# Side-chain swaps in a minibinder against a Hyphomicrobiales host attachment protein

The binder covers a surface of the Hyphomicrobiales host attachment protein where loops near the amino terminus lie beside a strand and helical segments from later in the chain. The binder is a helical protein of 71 residues. All structures and binding outcomes described here are computational estimates, and none has been measured.

Target sequence, possibly a single domain of the protein: MTERLMIPHECRVVVGDGGKVLVLCNHGSPIAPDLRVEDVFKAPENPATHEQGTDRPGRAMGVDAHRSGVGQTDWHQIAEQRFAKEIAETLEDIRRERDVKSFILVAPPKILAELRKDISHQVRDLVVAEVAKDLTGHPVPDIQSNLAD

Starting binder sequence: SKEEIKKQLREILKLAKIALPRIERFEKAVAESKEKDEETRRQINMALRYHAALFADLQVMIREAIEELSQ

Backbone model:
Amino acid sequence: MTERLMIPHECRVVVGDGGKVLVLCNHGSPIAPDLRVEDVFKAPENPATHEQGTDRPGRAMGVDAHRSGVGQTDWHQIAEQRFAKEIAETLEDIRRERDVKSFILVAPPKILAELRKDISHQVRDLVVAEVAKDLTGHPVPDIQSNLAD
Amino acid sequence: SKEEIKKQLREILKLAKIALPRIERFEKAVAESKEKDEETRRQINMALRYHAALFADLQVMIREAIEELSQ
Repeated sequence: MTERLMIPHECRVVVGDGGKVLVLCNHGSPIAPDLRVEDVFKAPENPATHEQGTDRPGRAMGVDAHRSGVGQTDWHQIAEQRFAKEIAETLEDIRRERDVKSFILVAPPKILAELRKDISHQVRDLVVAEVAKDLTGHPVPDIQSNLAD
Repeated sequence: SKEEIKKQLREILKLAKIALPRIERFEKAVAESKEKDEETRRQINMALRYHAALFADLQVMIREAIEELSQ
């Protein structure tokens, strides 16, 4: 199957990764797209950048067995999940305020899965395509050509 | 000739007008069905919404092209 993706007029193409999201709007047609940036969102600085899991010599006194109760949490992953949730809430605001008729989501598979969990029912019903790619580091013309081909 | 081009554009517009409500009826039927797993149903619904949005845009583009040729 040819993977050509045509973008509806005024569709919002949400291009993201775990730390940055671009919201693009197609001001053109499906066959002559004209993607323009409407919004850029960046994840806040991660407050959990402190040193992880370093045992001190003084921790030998009976507390070592309880490290399993702290969990094996990846603070980077937690920050990505929080960012995805914030973006999903923002997409509902955008949908309502701008009367959006369609969305296309472009992100790595893990981020798409997080967004699917967090987006509102109203946003979910307007998603017309999902693209499992990380295109956030590309100029808009390259994003446009990647999606159209 | 302009008249032959307009005739062909009207035939394409007619087909698009027929296709859109059929896509919309199928989307509703899939949304009301519980016989398919949820992920498959989600993918089918998304594909139907995609094509419905494109057919709606196509109708506008063809109508505008016919108008332009009539001036």

The starting binder engages through its second helix. Its Arg42 forms a salt bridge with target Glu130, while lying against the like-charged target Arg116. Binder Met46, Arg49 and Tyr50 gather around the strand, and binder Ala53, Leu54 and Asp57 meet the loops carrying target Pro8, His9 and Pro30. This design is the first lead.

## R49M and M61R

Given R49M and M61R, predicted binding drops. In the current lead, binder Arg49 donates hydrogen bonds to the backbone of target Asp125 and Val127, whereas binder Met61 only grazes target Ser29, Pro30 and Ile31. A methionine side chain cannot supply those bonds, which may explain the loss, but the variant has no reliable modelled placement and neither swap is tested alone.

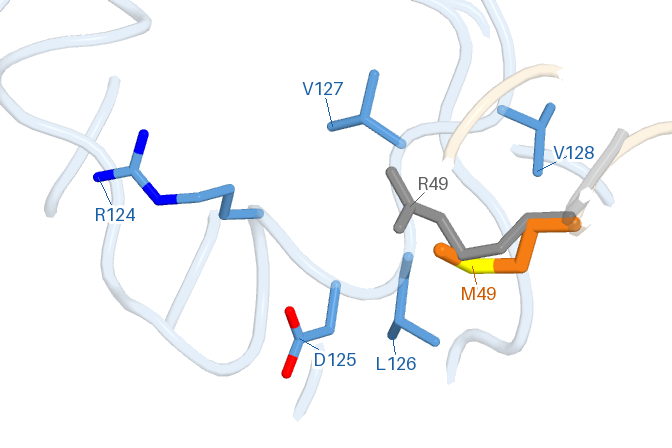
R49M overlaid on the earlier pose beside target Arg124 to Val128, with the old side chain gray, the new one orange and target residues blue. Here and below, any dashes link polar atoms that lie close in one sampled model; a bond that most other predictions lack is treated as absent in the text.

## M46R and Y50L

For the M46R and Y50L variant, the computed verdict is an impaired binder. Binder Met46 lies along target Val127 to Glu130, and binder Tyr50 rests against target Leu5 and Val128 while hydrogen bonding to the backbone of target Met6. The variant cannot be placed with confidence. Plausibly, arginine brings charge onto a partly nonpolar patch, and leucine lacks tyrosine's reach and hydroxyl.

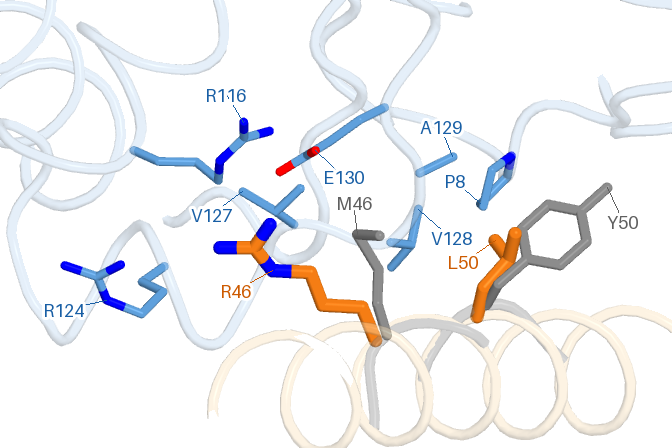
M46R and Y50L overlaid on the earlier pose, with target Pro8, Arg116, Arg124 and Val127 to Glu130.

## K14E and I18Y

If K14E and I18Y are introduced, the target is predicted to find the binder a tighter partner. Neither position, both on the first helix, previously made a steady contact. Binder Glu14 now touches target Ile31, while binder Tyr18 lies against target Met6 and hydrogen bonds to the backbone of target Arg4. Recruiting this helix probably accounts for the gain, and both swaps are carried forward.

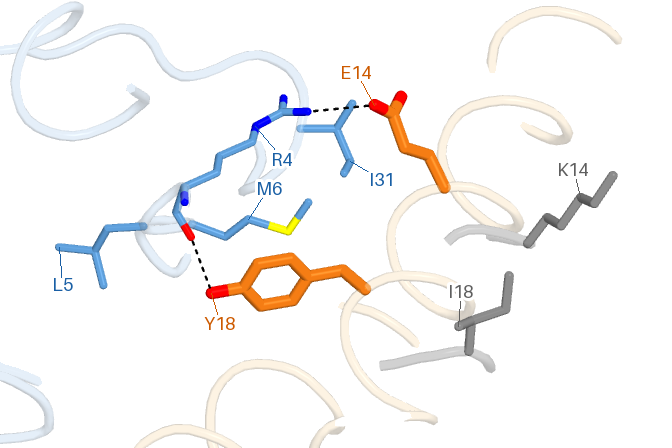
K14E and I18Y, with the old binder overlaid on the new pose, beside target Arg4, Leu5, Met6 and Ile31.

## L15W, R25Y and R49W

With L15W, R25Y and R49W, modelled binding falls sharply. In the current lead, binder Leu15 sits against target Pro30 and Ile31, binder Arg25 pairs with target Glu3, and binder Arg49 holds the target backbone. Three bulky aromatics could both crowd the interface and remove polar links, although no dependable pose emerges to show which matters more.

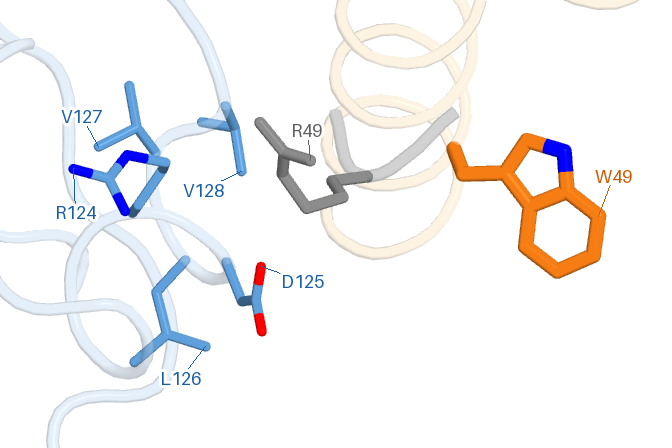
R49W overlaid on the earlier pose beside target Arg124 to Val128.

## A19L

The computed verdict on A19L is an improved binder. Neither alanine nor leucine at this first-helix position makes steady contact with the target, though binder Tyr50 gains a contact with target Met6. The larger side chain may improve packing within the binder, but the contacts do not establish a cause. This variant becomes the current lead.

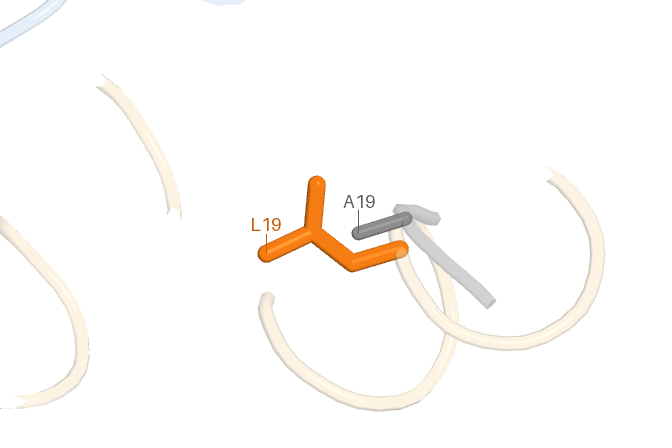
A19L, with no target residue near enough to draw.

## E11D, R22G and L54A

A binder carrying E11D, R22G and L54A is expected to be a much looser partner. All three shortened side chains disengage: binder position 11 leaves target Ser29 and Ile31, position 22 loses its salt bridge to target Glu3, and position 54 leaves target Met6, Pro8 and Pro30. Binder Glu14 and Leu15 also lose contacts. Lost nonpolar packing, lost charge pairing and glycine's flexibility may all contribute.

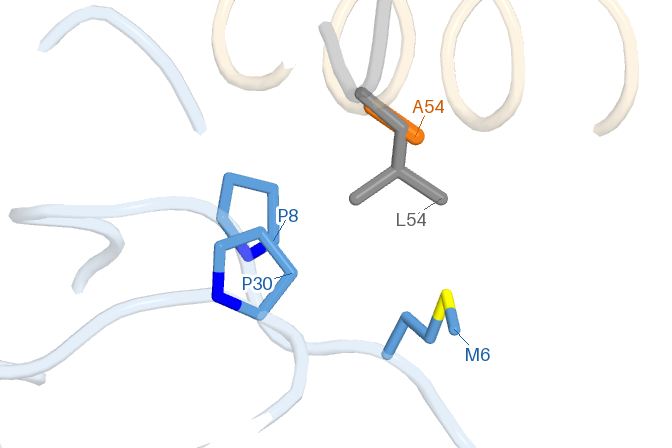
L54A beside target Met6, Pro8 and Pro30.

## E27N

Given E27N, predicted binding stays about level. This first-helix position has no steady target contact with either side chain, which may explain the tolerance. The contact between binder Tyr50 and target Met6 disappears at no evident cost. The swap is not kept.

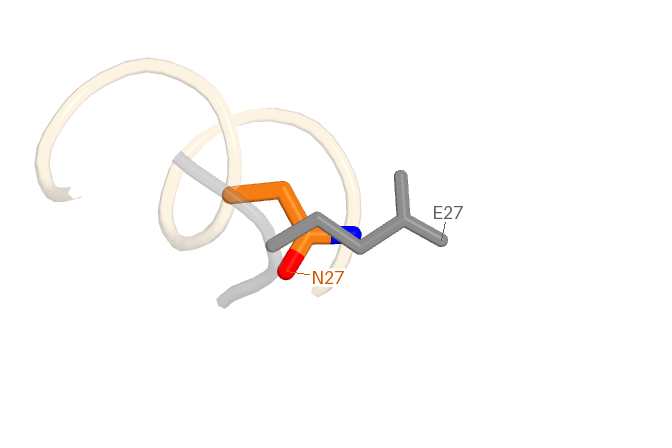
E27N, with no target residue within drawing range.

## L15H

For L15H, the computed verdict is a severely impaired binder. Binder His15 still touches target Pro30 but exchanges target Ile31 for Met6. The salt bridge from binder Glu14 to target Arg4, present in the current lead, is lost, as is binder Tyr50's packing against target Met6. A polar, flat imidazole probably suits this aliphatic patch less well than leucine.

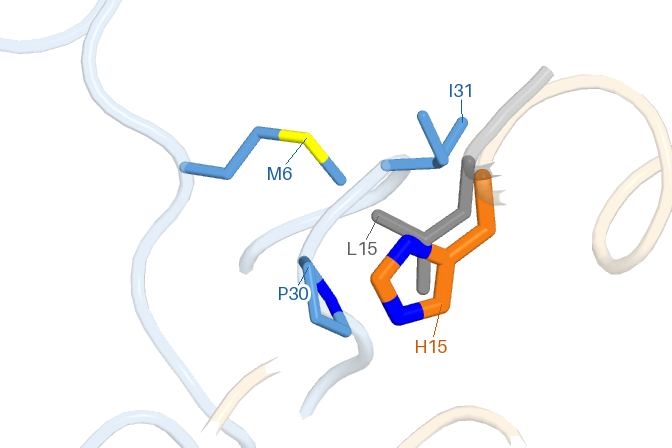
L15H beside target Met6, Pro30 and Ile31.

## A53E

If A53E is introduced, the target is predicted to find an essentially unchanged partner. Binder Glu53 keeps alanine's contact with target Pro8 and also reaches target Ser102. The site appears to have room for a longer, charged side chain without rewarding it, and the current lead retains alanine.

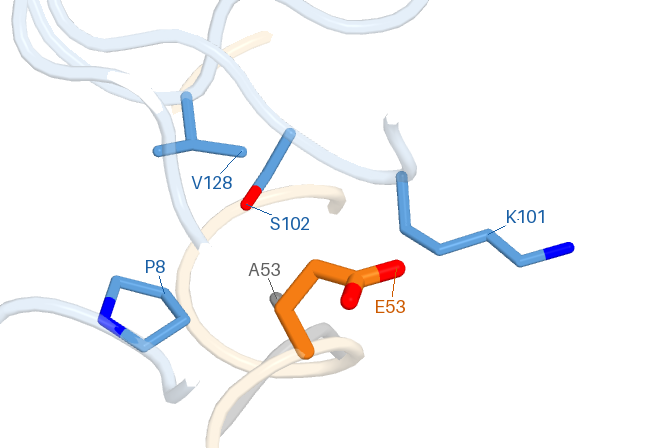
A53E beside target Pro8, Lys101, Ser102 and Val128.

## K34E, I44F and H51N

With K34E, I44F and H51N, predicted binding rises. Binder position 34 lies in a loop and positions 44 and 51 in the second helix, and none steadily touches the target before or after. Elsewhere, binder Tyr18 and Arg22 gain packing against target Glu3, while binder Tyr50 loses its packing against target Met6. A small adjustment of the helices is conceivable, but no single swap can be credited. All three enter the current lead.

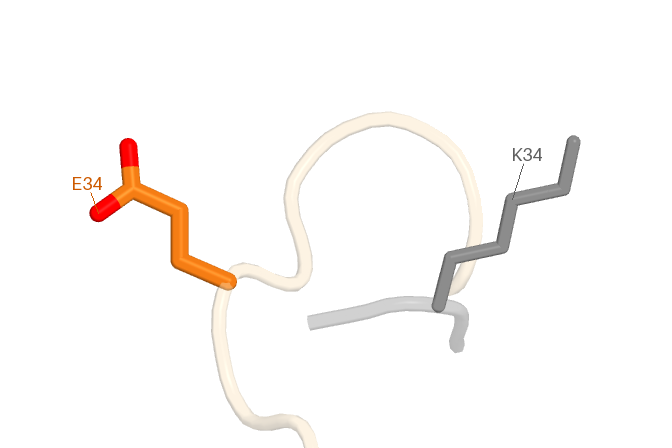
K34E, with the old binder overlaid on the new pose and no target residue near enough to draw.

## N45G

The computed verdict on N45G is a roughly equivalent binder. Neither residue at this second-helix position engages the target steadily. Glycine generally destabilizes helices, yet it seems tolerated here. The current lead is unchanged.

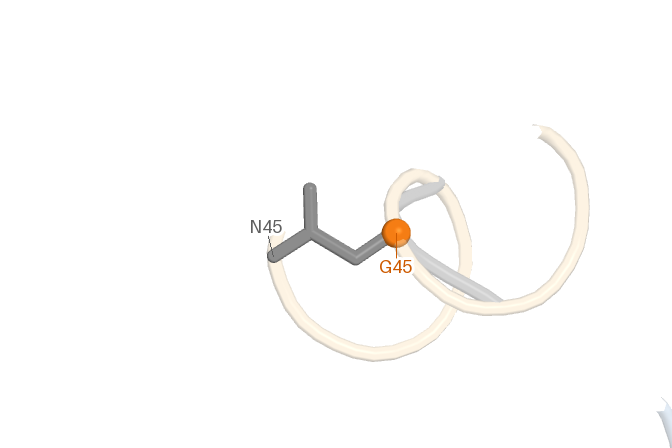
N45G, with no target residue close enough to show.

## Y18I

Restoring isoleucine through Y18I is expected to make the binder a looser partner. Binder Ile18 keeps contact with target Met6 but gives up target Glu3 and the hydrogen bond to the backbone of target Arg4. Binder Glu14 also loses its salt bridge, and binder Arg49 its bond to the backbone of target Arg124. This reversal isolates a contribution from tyrosine, probably through its ring and hydroxyl.

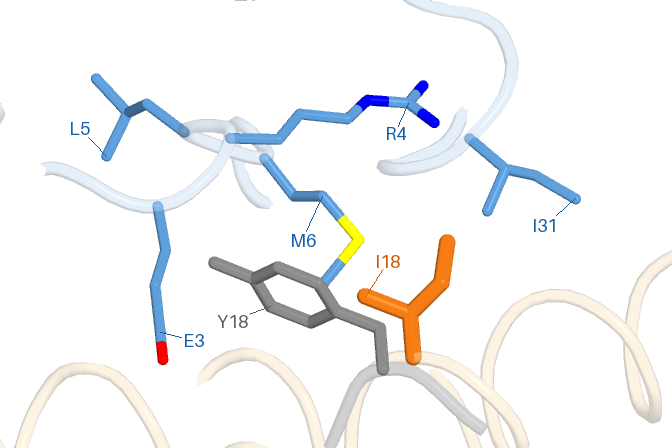
Y18I beside target Glu3 to Met6 and Ile31.

## R25M, R49P and L54V

Given R25M, R49P and L54V, modelled binding drops steeply. In the current lead, binder Arg25 pairs with target Glu3, binder Arg49 bonds to the backbone of target Arg124, Asp125 and Val127, and binder Leu54 covers target Met6, Pro8 and Pro30. The variant yields no trustworthy pose. Removing both arginines, shortening the leucine and placing proline within a helix could each be harmful.

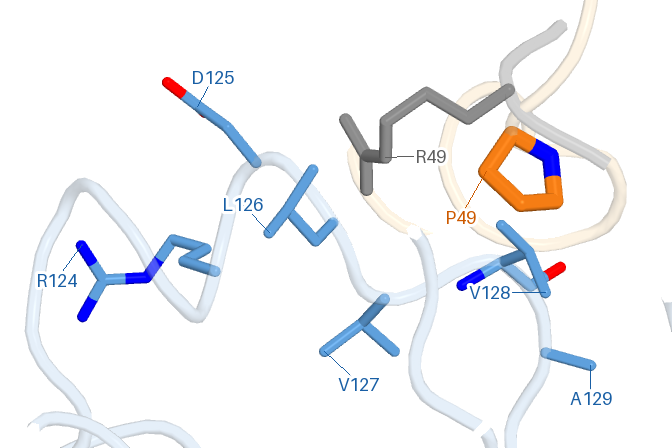
R49P overlaid on the earlier pose beside target Arg124 to Ala129.

## E11R

For E11R, the computed verdict is an impaired binder. Arginine at this first-helix position touches target Ile31, as glutamate does. Binder Arg22 loses its packing against target Glu3, while binder Tyr50 again rests against target Met6. The charge reversal may be unfavorable, but the local contacts do not explain the result.

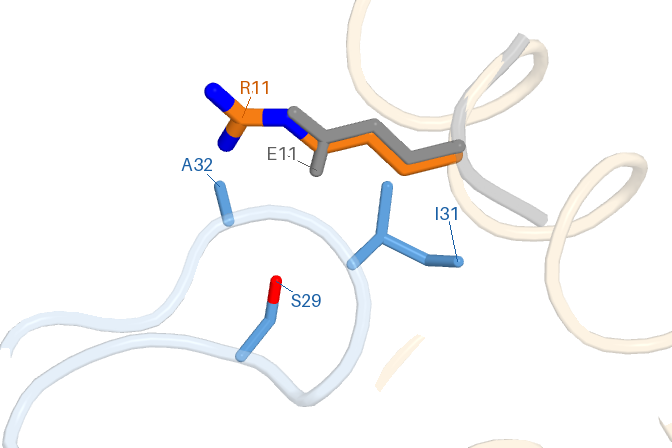
E11R beside target Ser29, Ile31 and Ala32.

## R22P

If R22P is introduced, the target is predicted to find a far looser partner. Binder Pro22 loses both the salt bridge and the packing with target Glu3, and binder Glu11, Glu14 and Leu15 each lose a contact. Proline lacks a backbone amide hydrogen, so it probably distorts the first helix as well as removing a charge pair.

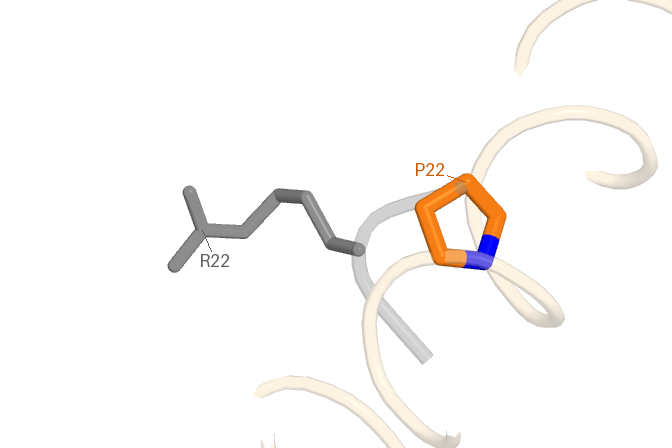
R22P, with the old binder overlaid on the new pose and no target residue within drawing range.

## Y18E

With Y18E, predicted binding falls sharply. Binder Glu18 still touches target Met6 but loses tyrosine's contacts with target Glu3 and Arg4. Binder Glu11 leaves target Ile31, and binder Leu15 gains target Met6. Glutamate fares worse than isoleucine here, possibly because it also places negative charge near target Glu3 and against a nonpolar methionine.

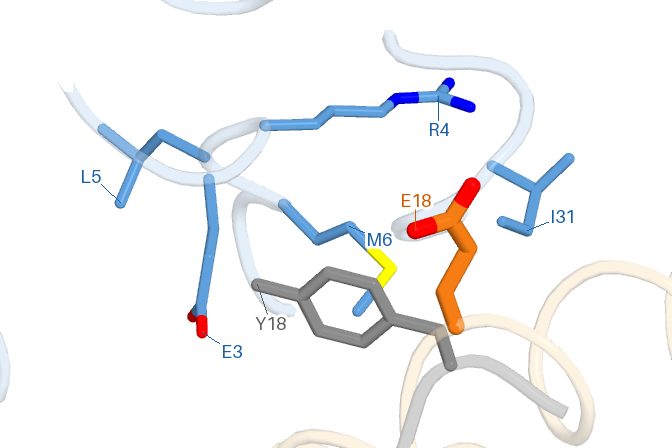
Y18E beside target Glu3 to Met6 and Ile31.

## The final design and the target's preferences

The best design is the lead established by K34E, I44F and H51N, which also carries K14E, I18Y and A19L. It is predicted to bind far better than the start, with a confidently modelled interface.

Final binder sequence: SKEEIKKQLREILELAKYLLPRIERFEKAVAESEEKDEETRRQFNMALRYNAALFADLQVMIREAIEELSQ

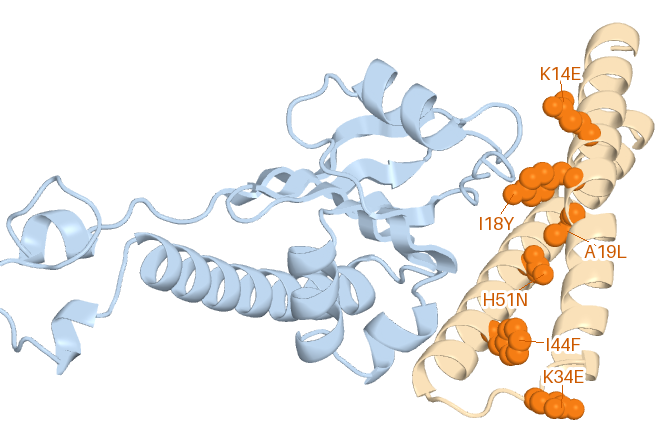
The final complex, with the target pale blue, the binder pale orange and side chains that differ from the start as orange spheres.

The predictions favor a binder that engages with both helices. On the first, single swaps support tyrosine at 18 to span target Glu3, Arg4 and Met6, leucine at 15 against target Pro30 and Ile31, and glutamate over arginine at 11. Complementary charges complete this face, with binder Arg22 and Arg25 pairing with target Glu3, and binder Glu14 with target Arg4.

On the second helix, the predictions favor nonpolar Met46 and Leu54, aromatic Tyr50, and Arg49 as a donor to the target backbone, although this evidence comes only from combined swaps. Binder Arg42 and Asp57 make polar contacts that remain untested, and position 53 accepts alanine or glutamate. The changes to avoid are those that put proline into the contacting helices, bring histidine to 15 or negative charge to 18, or strip away the arginines that reach target Glu3 and the backbone around target Asp125.